User: What is the target, and where does the binder sit?

Advisor: It is a HAD family hydrolase from Lachnospiraceae, possibly a single domain of it. A 63-residue minibinder lays its second and third helices, and the loop between them, against a partly hydrophobic surface edged with charges. All structures and binding effects here are computed, not measured.

User: Here is the target: MVIDMKKDKLVIMDWGGVIESHSEESYLAHNVVKHVLEQFTTEPLPYNFNEVFEQSLMVDGVPINEIAGTKKLQPYLDKLFAACHIEVHPELYIDFMDIYTQITSDTPYDRELARYLAGLQERCYTGILSNLTVLDGPRQNRQLGWEHYDYRWLSYEIGCMKPDLEAYRLVEKDSNMSGSQILFIEDVEENLAIPREKFGWQTYAAQYKGTKGTIDAIERFLAQ

And the starting binder: MTPEEALEFLKEFADEDHTEELGFKETEELKIKLDVIMDMDDPEVQSKLLIKLAKRVQEKIEK

A model of the two together, with the target as the first chain:
């Protein structure tokens, strides 16, 4: 007997705090950026580098990972280069991206969950909804395999971020899915509350390495 | 090569399916870099980076 499966459900995955841990200090964004910048100079970085880093995340009052496309990467890097007294030349921008990706390439992640999700596309629509900078895009792709997802809502591509209503509206608009057709898996309650309460999505509060719980939640959703 | 030739090459390459030549992950990384370059404010920087990226891609295809 051949059973035709019609996809009428969407599973949306967060990445940070679900596939990767937030809490590894060697992999925290400011530590990685500090390490990359140290490759471009022999002089000590500012003693207040963490403050410099946090200020650089805002360009014209907007967080860099919320801005459409990649337009804000240059102003962000220019602030860091200036604050660290690094003389800018054209090669630095791409070299920064390459070294950033290289240094973070062995970041621990939930390989079992990533592998399960990569096989899910045959049973439902799949999407990624993630707040991140363009610097983290290559690593996310290497871990998850973007080819395994029907949709990719990355804050640097869509120009908005969780928990802004626009992010969730775009998901429904692009996917033509809504309400209880959607299971959203995320580790931050603030990001879960709005789609659950205002959009009627099903939600699951996940944790890094909570692999079985996350898989069980997806399987229960798909069985409905 | 000129910056104009580099841009044209990269746009054509980014529009084509190069999964068999480079693999999906490397092709997506190229698209990210091209987007970053095209968003830059300084035409001289943009031009130098376009040439650099185009040459890098050509070398990978020829291997």
């Amino acid at each position: 007997m051949v059973i035709d499966m019609k996809k009428d459900k969407l599973v949306i995955m967060d990445w940070g705090g679900v596939i990767e841990s937030h809490s590894e200090e060697s992999y925290l964004a400011h530590n990685v950026v500090k390490h990359v910048l140290e490759q471009f100079t022999t002089e000590p970085l500012p003693y207040n580098f963490n403050e410099v880093f946090e200020q650089s995340l805002m360009v014209d009052g907007v967080p860099i990972n919320e801005i459409a496309g990649t337009k804000k990467l240059q102003p962000y890097l220019d602030k860091l280069f200036a604050a660290c007294h690094i003389e800018v030349h054209p090669e630095l921008y791409i070299d920064f991206m390459d070294i950033y990706t290289q240094i973070t390439s062995d970041t621990p992640y939930d390989r079992e969950l990533a592998r399960y999700l990569a096989g899910l596309q045959e049973r439902c629509y799949t999407g990624i909804l993630s707040n991140l900078t363009v610097l983290d895009g290559p690593r996310q792709n290497r871990q998850l395999g973007w080819e395994h997802y029907d949709y990719r809502w990355l804050s640097y591509e869509i120009g908005c971020m969780k928990p802004d209503l626009e992010a969730y509206r775009l998901v429904e608009k692009d996917s033509n899915m809504s309400g209880s057709q959607i299971l959203f898996i995320e580790d931050v309650e603030e990001n879960l509350a709005i789609p659950r309460e205002k959009f009627g999505w099903q939600t699951y509060a996940a944790q890094y390495k909570g692999t079985k719980g996350t898989i069980d939640a997806i399987e229960r959703f798909l069985a409905q | 090569m000129t910056p104009e030739e580099a841009l044209e090459f990269l746009k054509e390459f980014a529009d084509e399916d190069h999964t068999e030549e480079l693999g999906f992950k490397e092709t997506e990384e190229l698209k990210i870099k091209l987007d970053v370059i095209m968003d830059m404010d300084d035409p001289e920087v943009q031009s130098k980076l376009l040439i650099k990226l185009a040459k890098r891609v050509q070398e990978k295809i020829e291997k």

What does E28N+L49F do?

Advisor: In helix 2, the binder's Glu28 lies against the target's Trp146 and forms a salt bridge with Arg152. In helix 3, Leu49 rests on the target's Pro90 and Ile94. The pair is predicted to weaken binding greatly. No reliable pose emerges; the lost charge or the bulkier ring could be responsible.

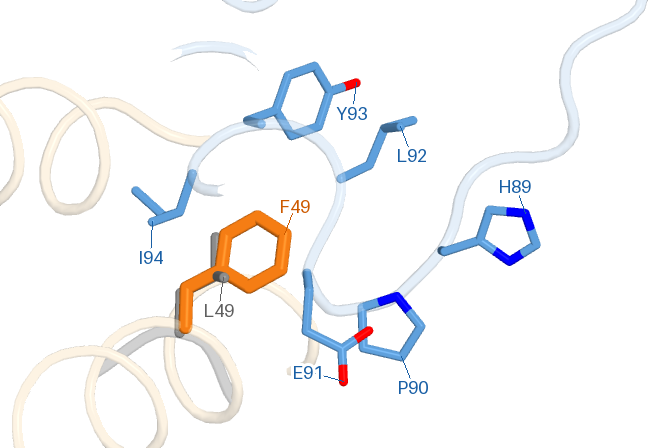
L49F near the target's Pro90 and Ile94, with the old side chain gray, the new one orange and target residues blue. In every panel, a dashed line is a polar contact in that particular model; some don't hold up in repeat predictions, and the text doesn't count them.

User: And E29R+L49F?

Advisor: Glu29, in helix 2, touches the target's Pro138 and pairs with Arg142, while Leu49 sits as before. This variant is far inferior by the score, again without a dependable pose. Phe49 is the shared suspect, though reversing a charge beside Arg142 could also hurt.

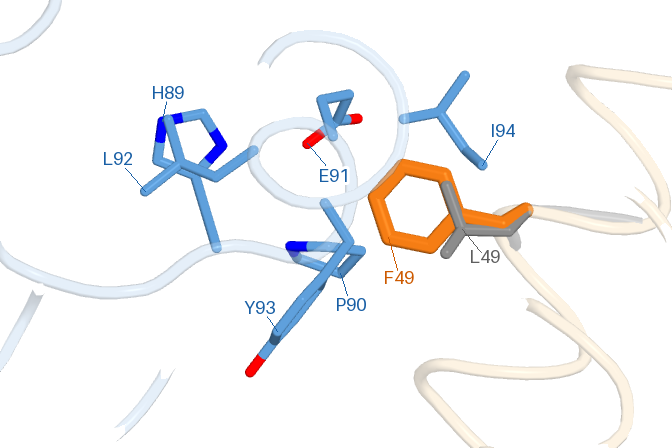
L49F laid onto the earlier pose, near the target's Pro90 and Ile94.

User: What about E29R+M40N+L49H?

Advisor: This step also replaces the loop's Met40, which packs against the target's Gln74 and Tyr93. It is predicted to bind more weakly. In a different pose, Arg29 pairs with the target's Asp98 and His49 hydrogen-bonds to Glu91, but Asn40 only grazes the surface. The polar gains may not repay the lost hydrophobic packing.

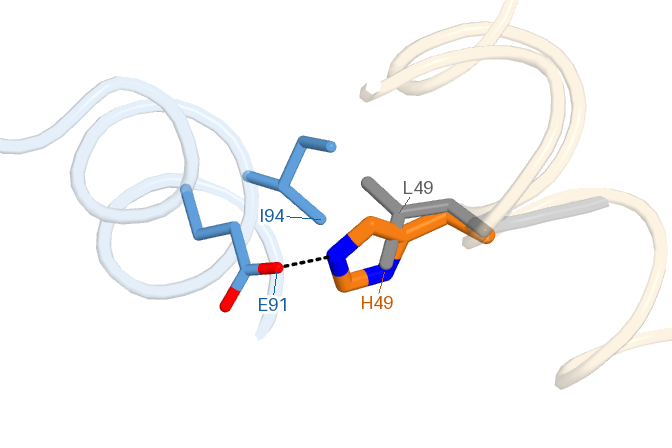
L49H by the target's Glu91 and Ile94, with the old binder laid onto the new pose.

User: How does I37K+K48E fare?

Advisor: Ile37, in helix 2, contacts the target's Ile94, and Lys48, in helix 3, contacts Pro90. The substitutions are predicted to diminish binding sharply. The binder finds no convincing placement, perhaps because Lys37 brings charge onto a hydrophobic spot, or Glu48 approaches the target's acidic Glu91.

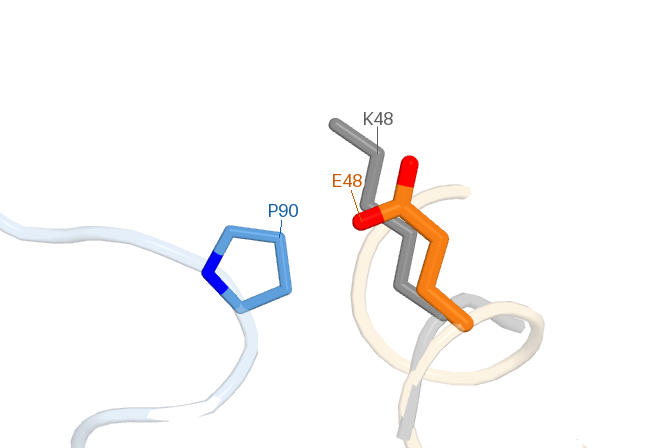
K48E beside the target's Pro90.

User: What happens with E29Y+D39G?

Advisor: Glu29 has its bridge to the target's Arg142, and Asp39, late in helix 2, hydrogen-bonds to Thr70 and Lys71. Binding is predicted to weaken. The pose shifts, and Tyr29 hydrogen-bonds to the target's Thr101 and the Leu135 backbone, while Gly39 scarcely reaches Gln74. The surrendered contacts may outweigh the new ones, and glycine tends to loosen helices.

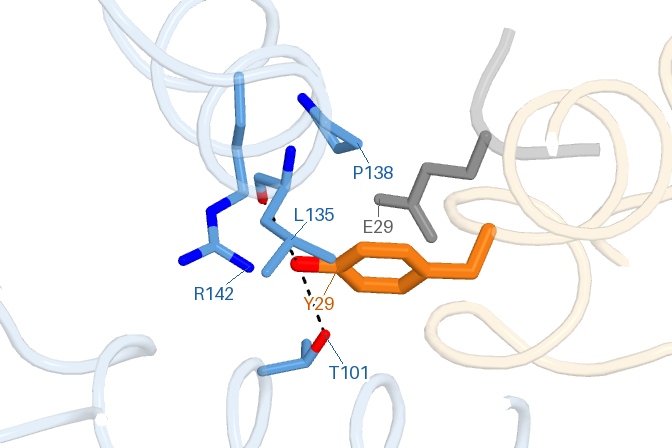
E29Y among the target's Thr101, Leu135, Pro138 and Arg142.

User: And F24L+M40I?

Advisor: Phe24, in helix 2, lies on the target's Trp146 and Glu147, and Met40 on Gln74 and Tyr93. The variant is predicted to bind more tightly and becomes the incumbent. Leu24 keeps only Glu147, while Ile40 keeps both partners. Stiffer isoleucine might steady the loop, but the contacts show no clear cause.

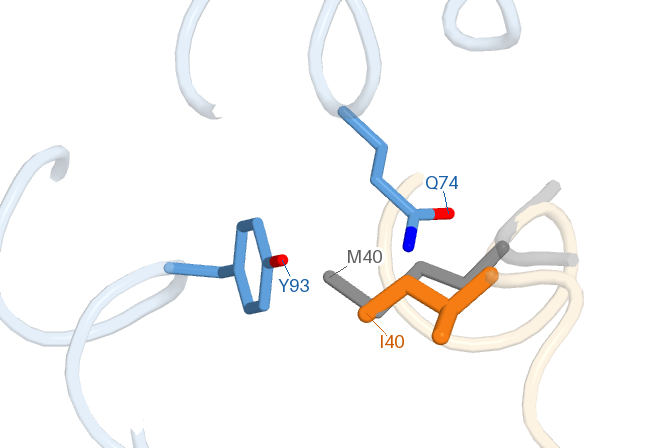
M40I against the target's Gln74 and Tyr93.

User: What does E28F+K33N+D41Q do to that incumbent?

Advisor: Glu28 pairs with the target's Arg152, helix 2's Lys33 touches Ile94 and pairs with Asp98, and the loop's Asp41 hydrogen-bonds to Gln74. The result is far inferior by the score. No trustworthy pose remains, plausibly because neither salt bridge can form.

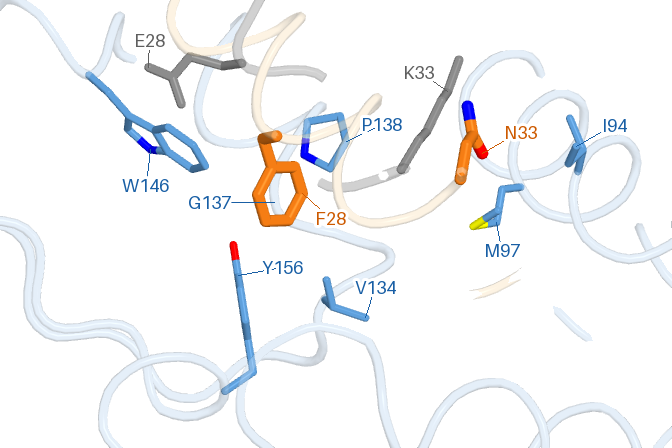
E28F+K33N near the target's Ile94, Met97, Pro138 and Trp146.

User: What about V45F+L49I?

Advisor: Both lie in helix 3, Val45 against the target's Pro90 and Tyr93, Leu49 against Pro90 and Ile94. Together they are predicted to strengthen binding, and both are kept. Phe45 extends its reach to the target's Val88 and His89, and Ile49 retains leucine's partners. The ring probably covers surface that valine cannot, though neither substitution is tried alone.

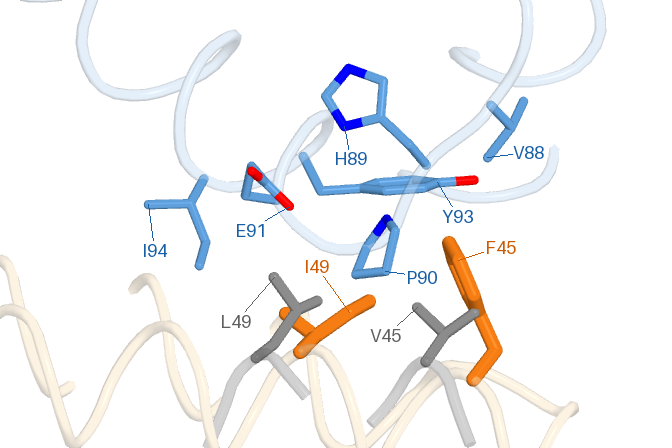
V45F+L49I against the target's Val88, His89, Pro90, Tyr93 and Ile94.

User: How does T27I+I32Y+D39Y turn out?

Advisor: All are in helix 2. Thr27 has no lasting target contact, Ile32 touches the target's Gly137, Pro138 and Trp146, and Asp39 now touches Lys72. This step is predicted to boost binding, giving a new incumbent. The pose shifts: Tyr32 packs against the target's Met97, Thr101 and Pro138 and hydrogen-bonds to the Leu135 backbone, while Tyr39 meets Gly69, Thr70, Val134 and Tyr156. Ile27 still has no steady partner. Tyrosine likely suits these spots by offering a broad ring with a polar tip.

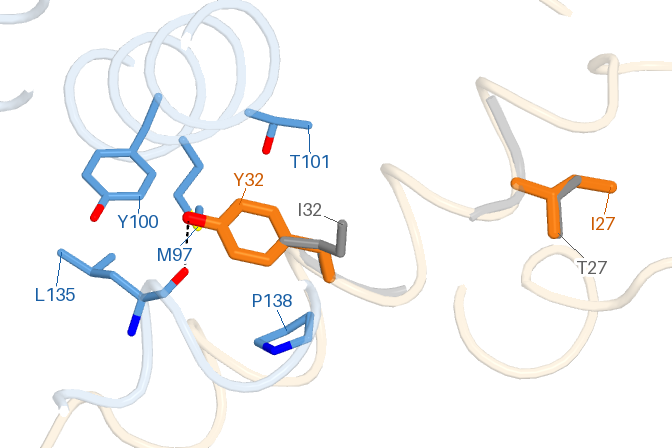
I32Y+T27I with the target's Met97, Thr101, Leu135 and Pro138, the old binder laid onto the new pose.

User: And E29L+Y39G?

Advisor: Glu29 now just brushes the target's Thr101, while Tyr39 has the packing around Val134 and Tyr156. The variant is predicted to bind much more weakly. Leu29 reaches the target's Pro138, but Gly39 only skims Lys71, and the binder's Ile37 and Ile40 lose Met97 and Tyr93 respectively. Removing the ring probably unseats this end of the helix.

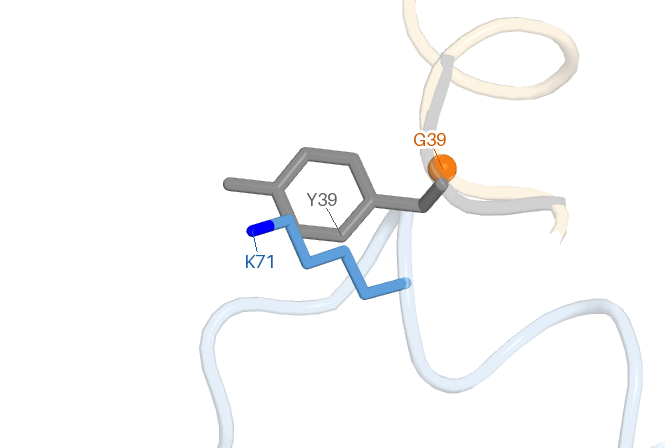
Y39G near the target's Lys71, with the old binder laid onto the new pose.

User: What does K33R+D42E do?

Advisor: Lys33 lies on the target's Met97 and pairs with Asp98, and the loop's Asp42 lightly touches Gln74. The pair is predicted to diminish binding greatly, leaving no reliable pose. Both charges are preserved, so side-chain shape may matter, but the cause is unclear.

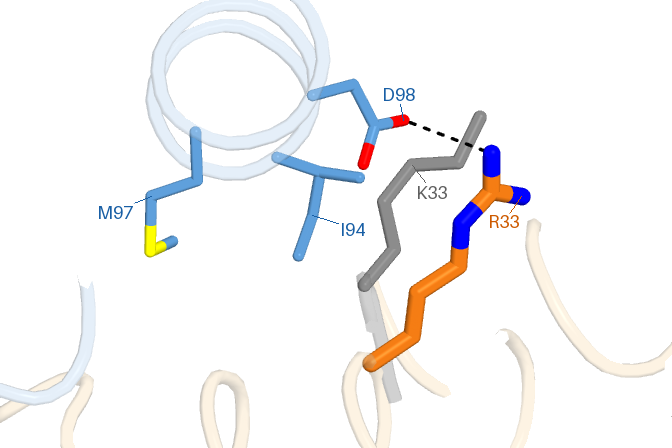
K33R near the target's Ile94, Met97 and Asp98.

User: What about E29F+K52Y?

Advisor: Glu29 grazes the target's Thr101, and helix 3's Lys52 rests on Glu91. By the score, this is far inferior. Phe29 packs against Thr101, and Tyr52 against Glu91 and Ile94, so the contacts do not explain the drop. Losing a positive charge near the target's acidic residues might contribute.

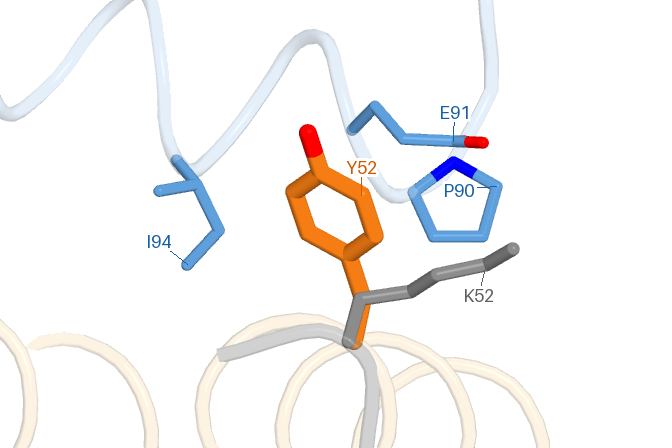
K52Y near the target's Pro90, Glu91 and Ile94.

User: How does D35E+E59K fare?

Advisor: Asp35, in helix 2, skims the target's Val134 and Pro138, and Glu59, in helix 3, has no persistent target contact. The variant is predicted to bind more tightly and takes over as the incumbent. Glu35 also brushes the target's Trp146 and Tyr156, while Lys59 gains no steady partner. Such faint contacts explain little; glutamate's greater helix preference or a friendlier charge near the acidic patch may help.

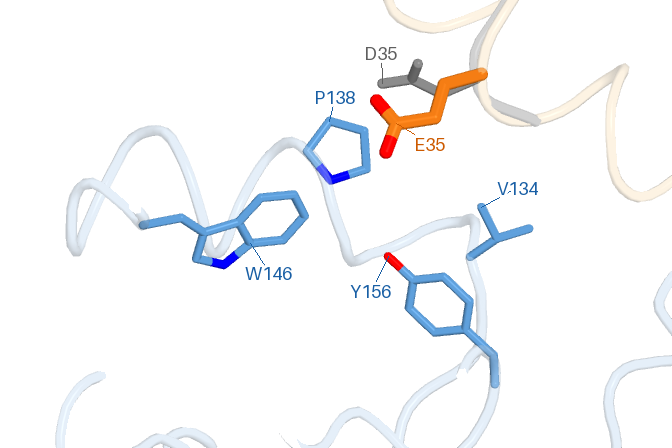
D35E near the target's Val134, Pro138, Trp146 and Tyr156.

User: And Y39L+D41L?

Advisor: Tyr39 now sits against the target's Leu73, Val134 and Tyr156. Asp41 touches Pro75 and makes a backbone hydrogen bond with Gln74. The substitutions are predicted to weaken binding severely. No credible pose forms; leucine may cover less than the ring does, or alter the loop's shape at position 41.

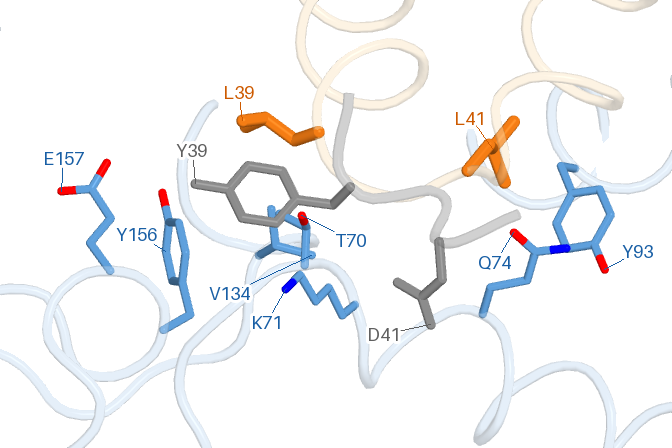
Y39L+D41L near the target's Gln74, Val134 and Tyr156.

User: What happens with K33A+R56I?

Advisor: Lys33 bridges to the target's Asp98, while helix 3's Arg56 lies on Ile94 and bridges to Asp95. This design is predicted to bind far more weakly. It has no dependable pose, probably because both acids lose their partners.

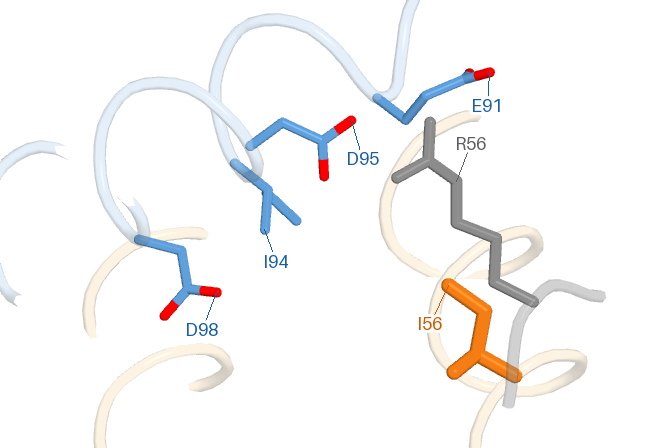
R56I near the target's Glu91, Ile94, Asp95 and Asp98.

User: Which design is best overall?

Advisor: The incumbent carrying F24L+T27I+I32Y+D35E+D39Y+M40I+V45F+L49I+E59K. It is predicted to bind much more tightly than the start, with a confidently modelled interface.

Its sequence is: MTPEEALEFLKEFADEDHTEELGLKEIEELKYKLEVIMYIDDPEFQSKILIKLAKRVQKKIEK

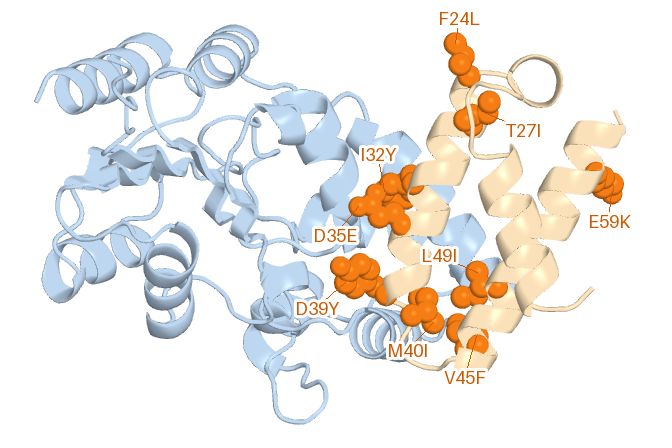
The final complex, with the target pale blue, the binder pale orange and side chains that differ from the start as orange spheres.

User: What does this target want from a binder?

Advisor: The predictions favor aromatic rings around an aliphatic center. The binder's Tyr32 covers the target's Met97 and Pro138 and hydrogen-bonds to Leu135, Tyr39 meets Leu73, Val134 and Tyr156, and Phe45 spans Val88 to Tyr93. Between them, the binder's Val36, Ile37, Ile40, Ile49 and Leu53 cover the target's Tyr93, Ile94, Met97 and Val134. At the edge, the predictions favor the binder's Lys33 and Arg56 opposite the target's Asp98 and Asp95, Lys52 by Glu91, and Asp41 in the loop beside Gln74.

They disfavor variants with glycine or leucine at binder position 39, phenylalanine or histidine at 49, polar residues at 37 or 40, or replacements for Glu28, Glu29 or Lys33, even arginine for that lysine. Every step combines substitutions, so each single-position preference remains an inference.